User: A histidine on a helix of the target, an Smr domain-containing protein from bacteria, sits between a glutamate and a methionine at the site facing this nanobody.

Target sequence: MRRNEHQSKRIKVQDEIRLRQLTVDEALFRLEQYLHDAFMAGLIQVIVIHGKGTGTLRRAIQKVLAEHPLVKSFRLGEYGEGGAGVTIVQLADK

Starting nanobody: QVQLQESGGGLVQPGGSLRLSCAASGTTVSKSALGWYRQAPGKERELVASILFLGGTSYAESVEGRFTISRDNVKNTLYLQMNSLKPEDTAMYYCRDERSGSWGQGTQVTVSS

Modelled complex:
């Protein structure tokens, strides 16, 4: 009996993704696939965790989010949400 | 409004190839989240291939290595190159703009001896 016959074929998509301590290229690669998967799963809001650091990763991520066809809007996190270390993303309406 | 029109389907023998086209208007393929789907008789539509905003591609396991999604920004057209076709690939093929949810009308691909 193959193991996959007892598993759901749906892959759960979490409402957050951690991109800290990745190169910009690695982070953007993961972000693109994640946003697609999150949108297809029907998620409305997701959290992108990039860290504070120098801001290089954050700015690269936000530049992509600003032009991304599946993103409605985004903002930095507020106190209690992770602050400037996270970006809160609203996905486009279906 | 987004409009999509597929073409390029047809009858082909196993092992053959086809290239599907999806002409788009009302959206720019280079800035869109687009995918190819297929629906075999009696089955639900399934995602076959996606091309992402930054150009990354992903494929269903059943077609990986055989199908290639691409786009031509000048012609504003999405393509699906299908090689090594199998009878299991027989289906109506659709392109979709994921943001708007718009579908094309579909083009039939039939793989039969």
């Amino acid at each position: 009996m193959r193991r996959n016959e007892h598993q759901s074929k749906r892959i759960k998509v979490q409402d957050e993704i951690r991109l800290r301590q990745l190169t910009v290229d690695e982070a953007l690669f993961r972000l693109e696939q994640y946003l697609h998967d999150a949108f297809m799963a029907g998620l409305i809001q997701v959290i992108v965790i990039h860290g504070k650091g120098t801001g290089t990763l954050r700015r690269a991520i936000q530049k992509v989010l600003a032009e991304h066809p599946l993103v409605k809007s985004f903002r930095l996190g507020e106190y209690g949400e992770g602050g400037a270390g996270v970006t809160i993303v609203q996905l486009a309406d279906k | 409004q987004v409009q999509l029109q597929e073409s390029g389907g047809g009858l082909v023998q196993p092992g053959g190839s086809l290239r599907l086209s999806c002409a788009a208007s009302g959206t720019t393929v280079s800035k869109s989240a687009l995918g190819w789907y297929r629906q075999a008789p009696g089955k639900e539509r399934e995602l076959v291939a996606s091309i992402l905003f930054l150009g990354g591609t992903s494929y269903a396991e059943s077609v990986e290595g055989r199908f290639t999604i691409s786009r031509d920004n000048v012609k504003n057209t999405l393509y699906l190159q299908m090689n090594s076709l199998k009878p299991e690939d027989t289906a109506m093929y659709y392109c979709r703009d994921e943001r708007s949810g718009s579908w094309g009308q579909g083009t039939q691909v039939t793989v039969s001896s």

How do the two meet?

Expert: All structures and binding effects here are computed, not measured. Numbering runs sequentially along each chain, without an antibody scheme.

That histidine is the target's His36, and the binder's Ser50 hydrogen-bonds to it. In CDR2, binder Leu52 and Leu54 lie against the target's helices, while Phe53 reaches the loop around target Pro69. Binder Ala33 in CDR1 meets target Leu70. In CDR3, Glu98 touches target Met40 and Arg99 bonds to the Pro69 backbone.

User: How does changing the binder's phenylalanine 53 to tyrosine compare with the start in predicted affinity?

Expert: It matches it closely, so the start remains the current lead. Phe53 rests against target Glu67, His68 and Pro69. Tyr53 leaves Glu67, reaches Leu70, and hydrogen-bonds to His36 and, through its backbone, Glu32. However, binder Ser50 loses its His36 bond and Ala33 leaves Leu70, so gains and losses may cancel.

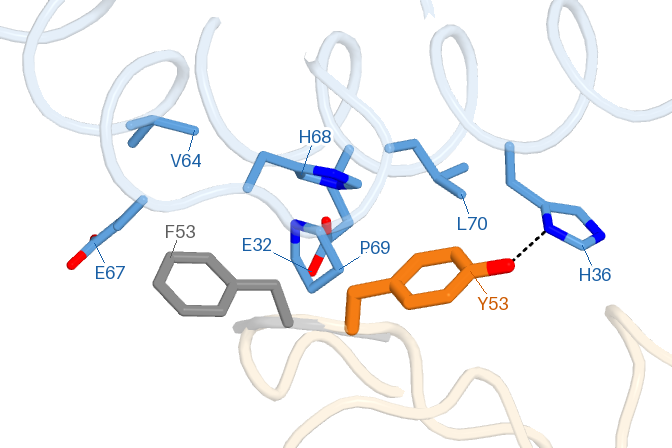
Phenylalanine 53 to tyrosine near target His36 and Pro69, with the old side chain gray, the new one orange and target residues blue. In every panel, a dashed line is a polar contact in that particular model; some don't hold up in repeat predictions, and the text doesn't count them.

User: Could leucine 52 to asparagine, with arginine 96 to phenylalanine, cost the binder some predicted grip?

Expert: Yes, it loosens greatly, and the candidate has no reliable pose. Binder Leu52 covers target Glu32, Gln33 and His36, which a small polar amide may do poorly. Arg96 in CDR3 has no lasting target contact, but its substitution could also contribute.

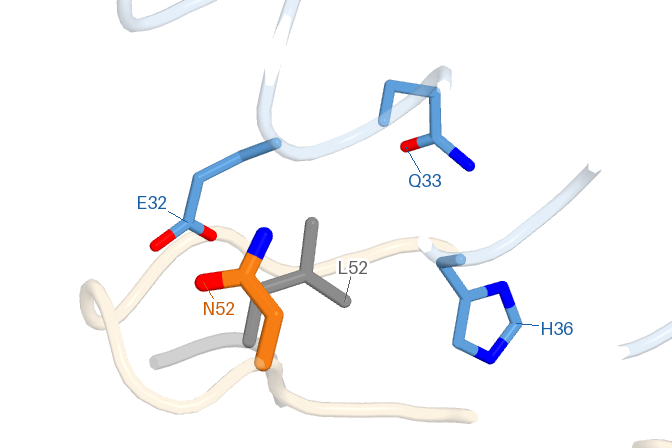
Leucine 52 to asparagine, laid onto the lead's pose beside target Glu32, Gln33 and His36.

User: Would lysine 31 to arginine, with leucine 54 to proline, tighten or loosen the modelled grip?

Expert: Loosen it sharply, leaving no dependable pose. Binder Lys31 in CDR1 only grazes target Pro69, whereas Leu54 touches Val64 and bonds to Glu32 through its backbone. Proline has no backbone NH to donate, making it the likelier culprit, though it is not tested alone.

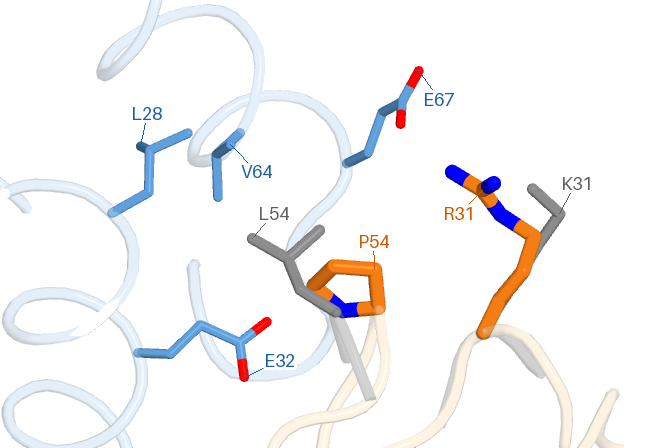
Leucine 54 to proline and lysine 31 to arginine, laid onto the lead's pose near target Glu32, Val64 and Glu67.

User: How does alanine 33 to methionine, with leucine 52 to asparagine, stack up against the current lead?

Expert: Far behind in predicted binding, with no trustworthy placement. Methionine may crowd the spot where binder Ala33 meets target Leu70, and asparagine again replaces the leucine lying across the helix. Either could be responsible.

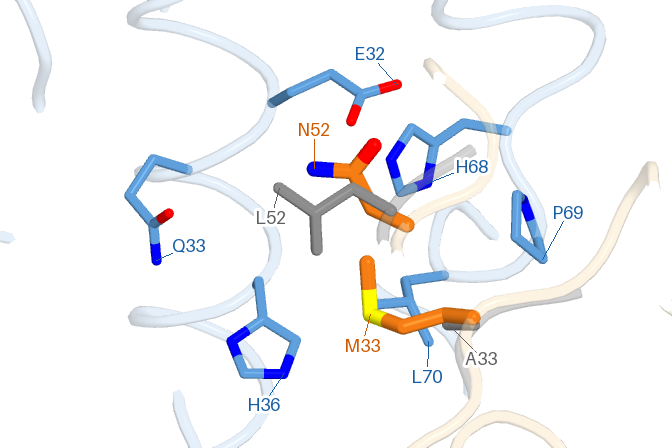
Leucine 52 to asparagine and alanine 33 to methionine, laid onto the lead's pose near target His36 and Leu70.

User: Would you expect phenylalanine 53 to proline, arginine 96 to lysine and arginine 99 to threonine to loosen the hold?

Expert: Yes, the predicted hold is much weaker and the pose uncertain. The binder gives up both the ring against target Pro69 and the arginine bonded to that residue's backbone. Losing both plausibly matters more than the conservative change at 96.

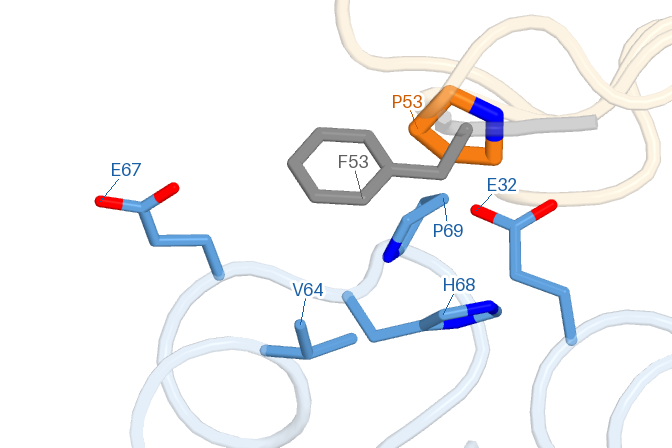
Phenylalanine 53 to proline, laid onto the lead's pose beside target Glu67, His68 and Pro69.

User: How does glycine 56 to leucine, in CDR2, compare with the current lead?

Expert: It falls short in predicted affinity. Binder Gly56 just brushes target Glu32, and Leu56 yields no convincing pose, so the contacts offer no explanation.

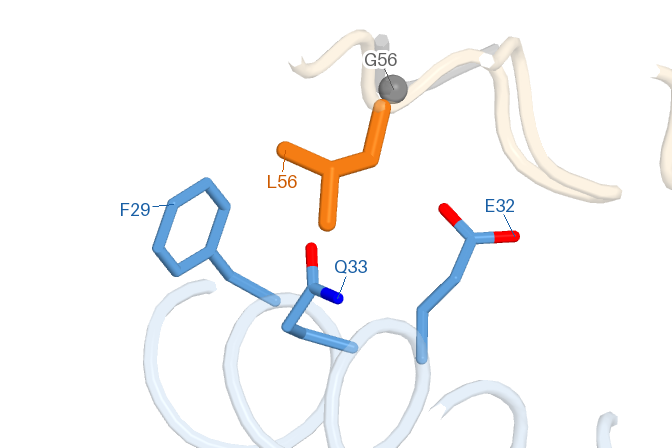
Glycine 56 to leucine near target Phe29, Glu32 and Gln33.

User: Could leucine 54 to arginine, glutamate 98 to aspartate and arginine 99 to tyrosine together cost some grip?

Expert: No, the predicted grip tightens greatly, and this candidate becomes the current lead. Binder Arg54 keeps leucine's contacts with target Glu32 and Val64, including the backbone bond. The shorter Asp98 still touches Met40 and adds a hydrogen bond to His36. Tyr99 trades arginine's bond to the Pro69 backbone for packing against Pro69 and Leu70, a nonpolar patch that should suit a ring.

The pose shifts, and binder Ala33, Ser50 and Phe53 lose their respective contacts with target Leu70, His36 and Glu67. No single substitution can claim the gain.

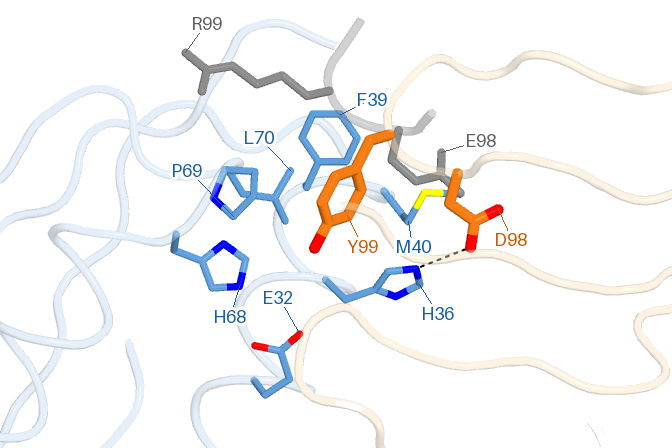
Arginine 99 to tyrosine and glutamate 98 to aspartate near target His36, Met40, Pro69 and Leu70.

User: Would lysine 31 to leucine, with leucine 52 to asparagine, tighten or loosen the grip?

Expert: Loosen it severely, by prediction, with no settled pose. Binder Lys31 has little contact to lose, while Leu52 still spans target Glu32, Gln33 and His36. Asn52 has now accompanied large losses with different partners, which casts suspicion on it.

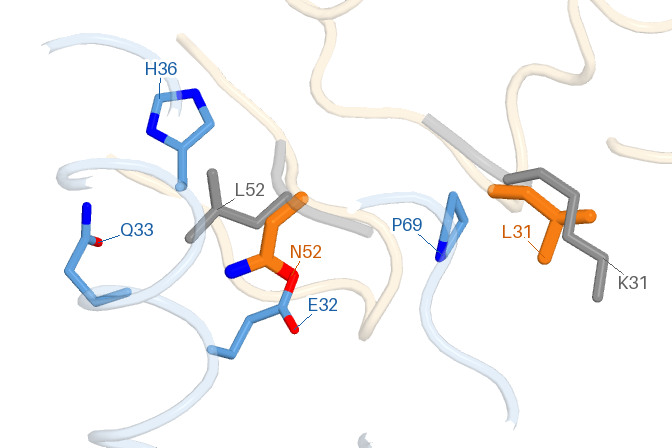
Leucine 52 to asparagine and lysine 31 to leucine, laid onto the lead's pose near target Glu32, His36 and Pro69.

User: How does tyrosine 99 to leucine stack up against the current lead?

Expert: Far behind in computed binding. Binder Leu99 touches target Phe39 instead of Pro69 and Leu70, and although Phe53 picks up Leu70, that does not compensate. Being hydrophobic seems insufficient here; tyrosine's reach and flat face probably matter.

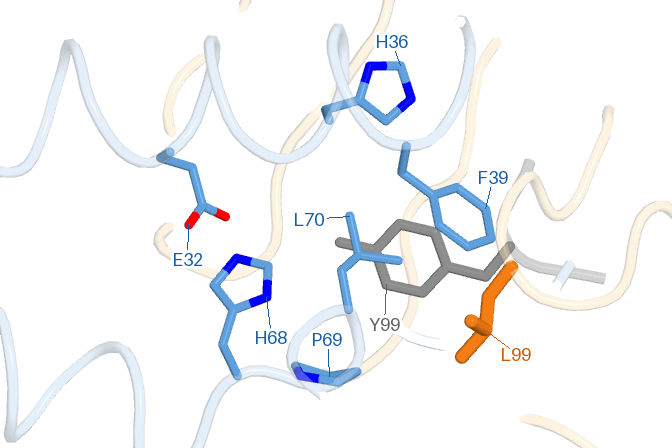
Tyrosine 99 to leucine near target Phe39, Pro69 and Leu70.

User: Would you expect leucine 52 to phenylalanine, tyrosine 59 to lysine and aspartate 98 to glutamate to loosen the hold?

Expert: Yes, the predicted hold weakens greatly and no pose is reliable. A ring may fit poorly where binder Leu52 meets the helix, and the longer Glu98 may miss aspartate's bond to target His36. Tyr59 in CDR2 has no consistent target contact. Their effects cannot be separated.

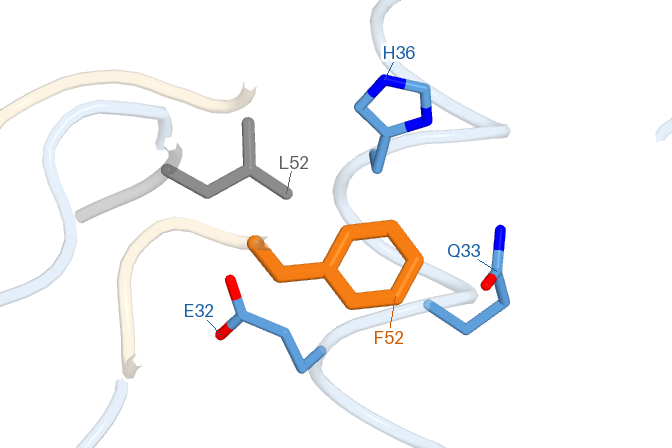
Leucine 52 to phenylalanine beside target Glu32, Gln33 and His36.

User: How does a candidate with lysine 31 to arginine, leucine 52 to aspartate and tyrosine 59 to leucine compare?

Expert: It falls far short of the current lead in predicted affinity. Binder Asp52 loses target Gln33 and His36 and puts a negative charge beside Glu32, a likely repulsion. Arg54 also loses its Glu32 bond and Val64 contact, and Asp98 leaves Met40. Arg31 does lie against Pro69 and bond to the Glu67 backbone, while position 59 stays clear of the target.

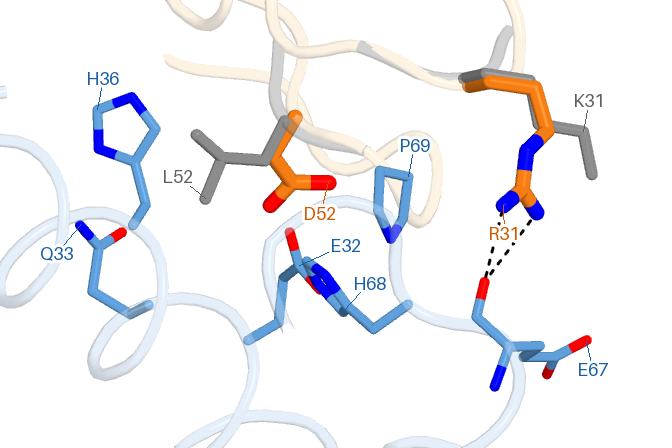
Leucine 52 to aspartate and lysine 31 to arginine near target Glu32, Glu67 and Pro69.

User: Could serine 58 to alanine, with aspartate 98 to asparagine, cost some grip?

Expert: Yes, the modelled grip loosens greatly, and the pose becomes uncertain. Binder Ser58 in CDR2 makes no regular target contact, whereas Asp98 engages target His36 and Met40. Asparagine keeps the size but drops the charge, so the carboxylate may be important, though Ala58 is not ruled out.

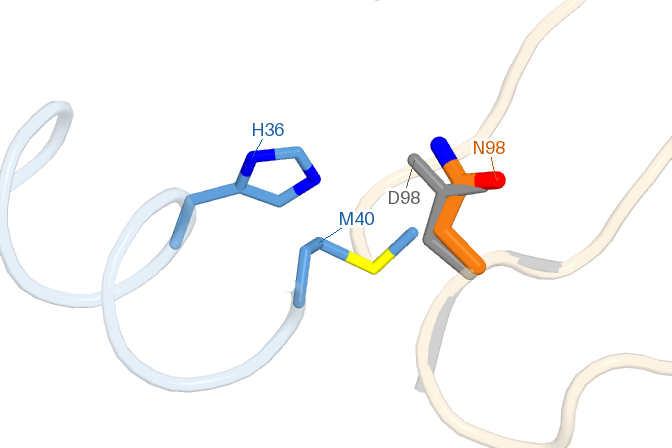
Aspartate 98 to asparagine, laid onto the lead's pose beside target His36 and Met40.

User: Would phenylalanine 53 to tyrosine, arginine 54 to glycine and tyrosine 99 to arginine tighten or loosen the grip?

Expert: Loosen it greatly in the prediction, with no credible placement. Binder Gly54 has no side chain to lay against target Glu32 and Val64, and Arg99 removes the ring from Pro69 and Leu70. Those losses could mask anything Tyr53 does.

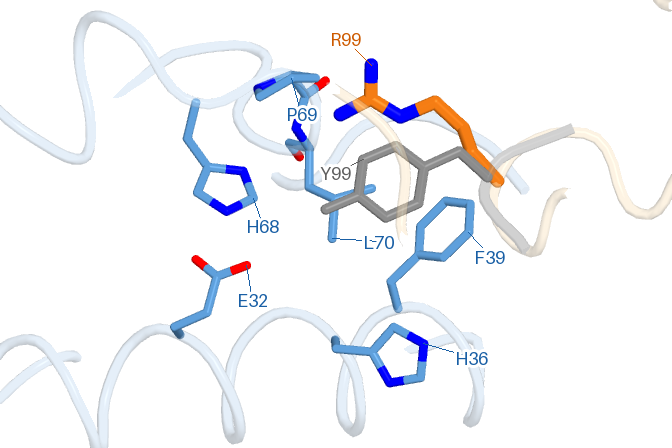
Tyrosine 99 to arginine, laid onto the lead's pose near target Pro69 and Leu70.

User: How does phenylalanine 53 to tyrosine, on its own, stack up against the current lead?

Expert: Ahead in predicted binding, so it becomes the current lead. Binder Tyr53 keeps the backbone bond to target Glu32 and the contacts with His68 and Pro69. It adds a hydrogen bond to the Glu67 backbone, presumably through its hydroxyl. The same substitution is neutral in the starting design, so its value seems to depend on the surrounding pose.

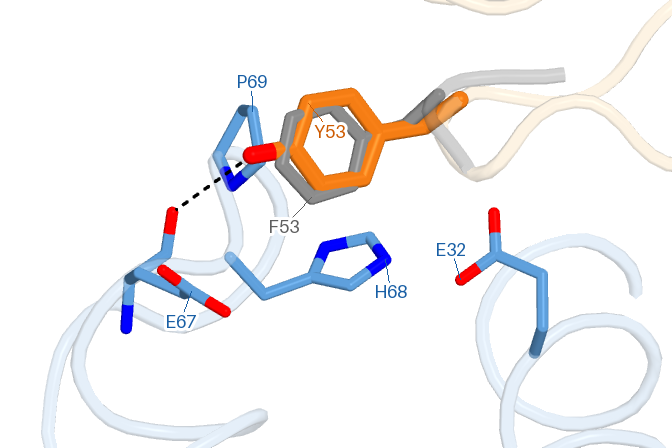
Phenylalanine 53 to tyrosine near target Glu32, Glu67, His68 and Pro69.

User: Would you expect lysine 31 to arginine, with glycine 56 to phenylalanine, to loosen the hold?

Expert: No, the predicted hold tightens, and both carry forward in the current lead. Binder Arg31 settles against target Pro69, which lysine only skims. Phe56 reaches Phe29 and Glu32, where glycine has no stable contact. The pose shifts, and Tyr53 now lies against Glu67 and bonds to its side chain.

Neither substitution is isolated. Since leucine at 56 fares worse in the starting design, any benefit there may depend on the ring or on the altered pose.

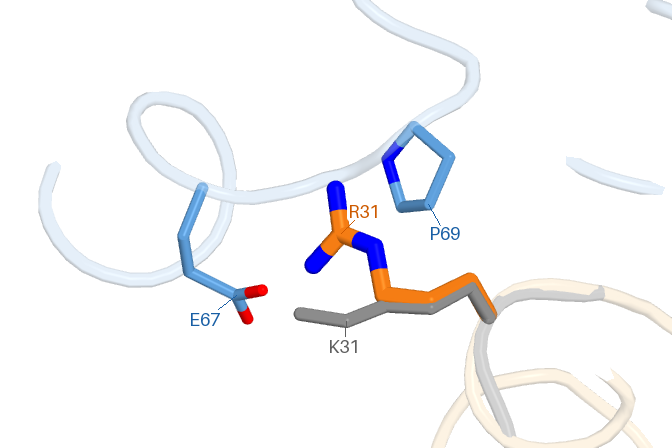
Lysine 31 to arginine near target Glu67 and Pro69.

User: How does serine 58 to valine compare with the current lead?

Expert: It falls short in predicted affinity. Binder Ser58 stays off the target, while Val58 grazes target Gln33 and the pose shifts. Such a faint contact does not explain the loss.

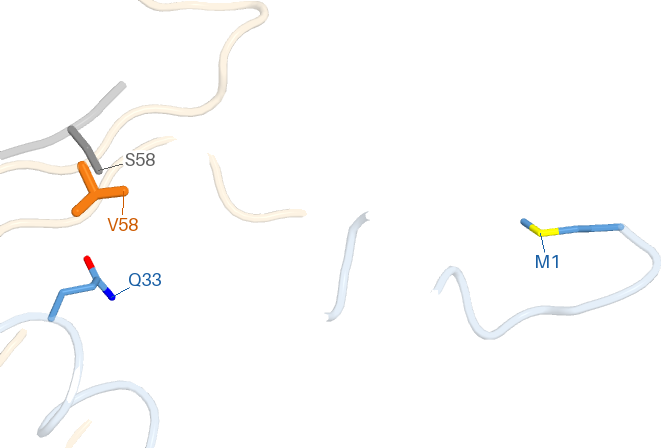
Serine 58 to valine near target Met1 and Gln33.

User: Could tyrosine 53 to asparagine cost some grip?

Expert: Yes, the computed grip loosens greatly. Binder Asn53 retains the backbone bond to target Glu32 and still touches Pro69, but loses Glu67 and His68 as the pose shifts. The short amide probably cannot span the loop as the ring does.

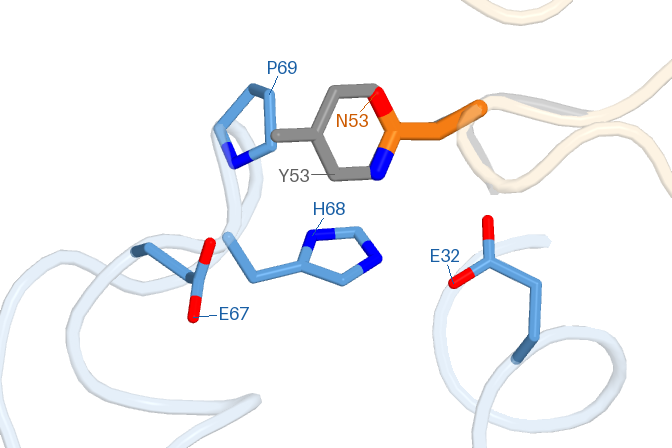
Tyrosine 53 to asparagine near target Glu32, Glu67, His68 and Pro69.

User: Which design comes out best, and what does this target want?

Expert: The best carries Arg31, Tyr53, Arg54, Phe56, Asp98 and Tyr99. It is predicted to bind far better than the start, with a confidently modelled interface.

Final nanobody: QVQLQESGGGLVQPGGSLRLSCAASGTTVSRSALGWYRQAPGKERELVASILYRGFTSYAESVEGRFTISRDNVKNTLYLQMNSLKPEDTAMYYCRDDYSGSWGQGTQVTVSS

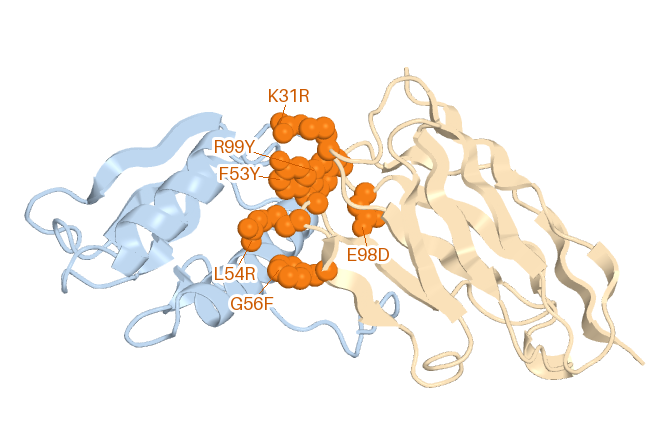
The whole final complex, with the target pale blue, the binder pale orange and side chains that differ from the start as orange spheres.

Along the target's helices, the predictions favor leucine at binder position 52, across Glu32, Gln33 and His36, and aspartate at 98, against His36 and Met40. They keep the backbones of binder residues 53 and 54 bonded to target Glu32, with a long side chain at 54 reaching Val64.

At the target's loop, they favor aromatic rings: binder Tyr53 against Glu67, His68 and Pro69, and Tyr99 against Pro69 and Leu70. These have the clearest support from single substitutions. Binder Arg31 by target Pro69 and Phe56 by target Phe29 are favored as a pair.

The predictions argue against replacing either tyrosine with a smaller residue, and against valine at binder position 58. With less certainty, because other substitutions accompany them, they also disfavor asparagine, aspartate or phenylalanine at 52, proline or glycine at 54, and a longer or uncharged side chain at 98.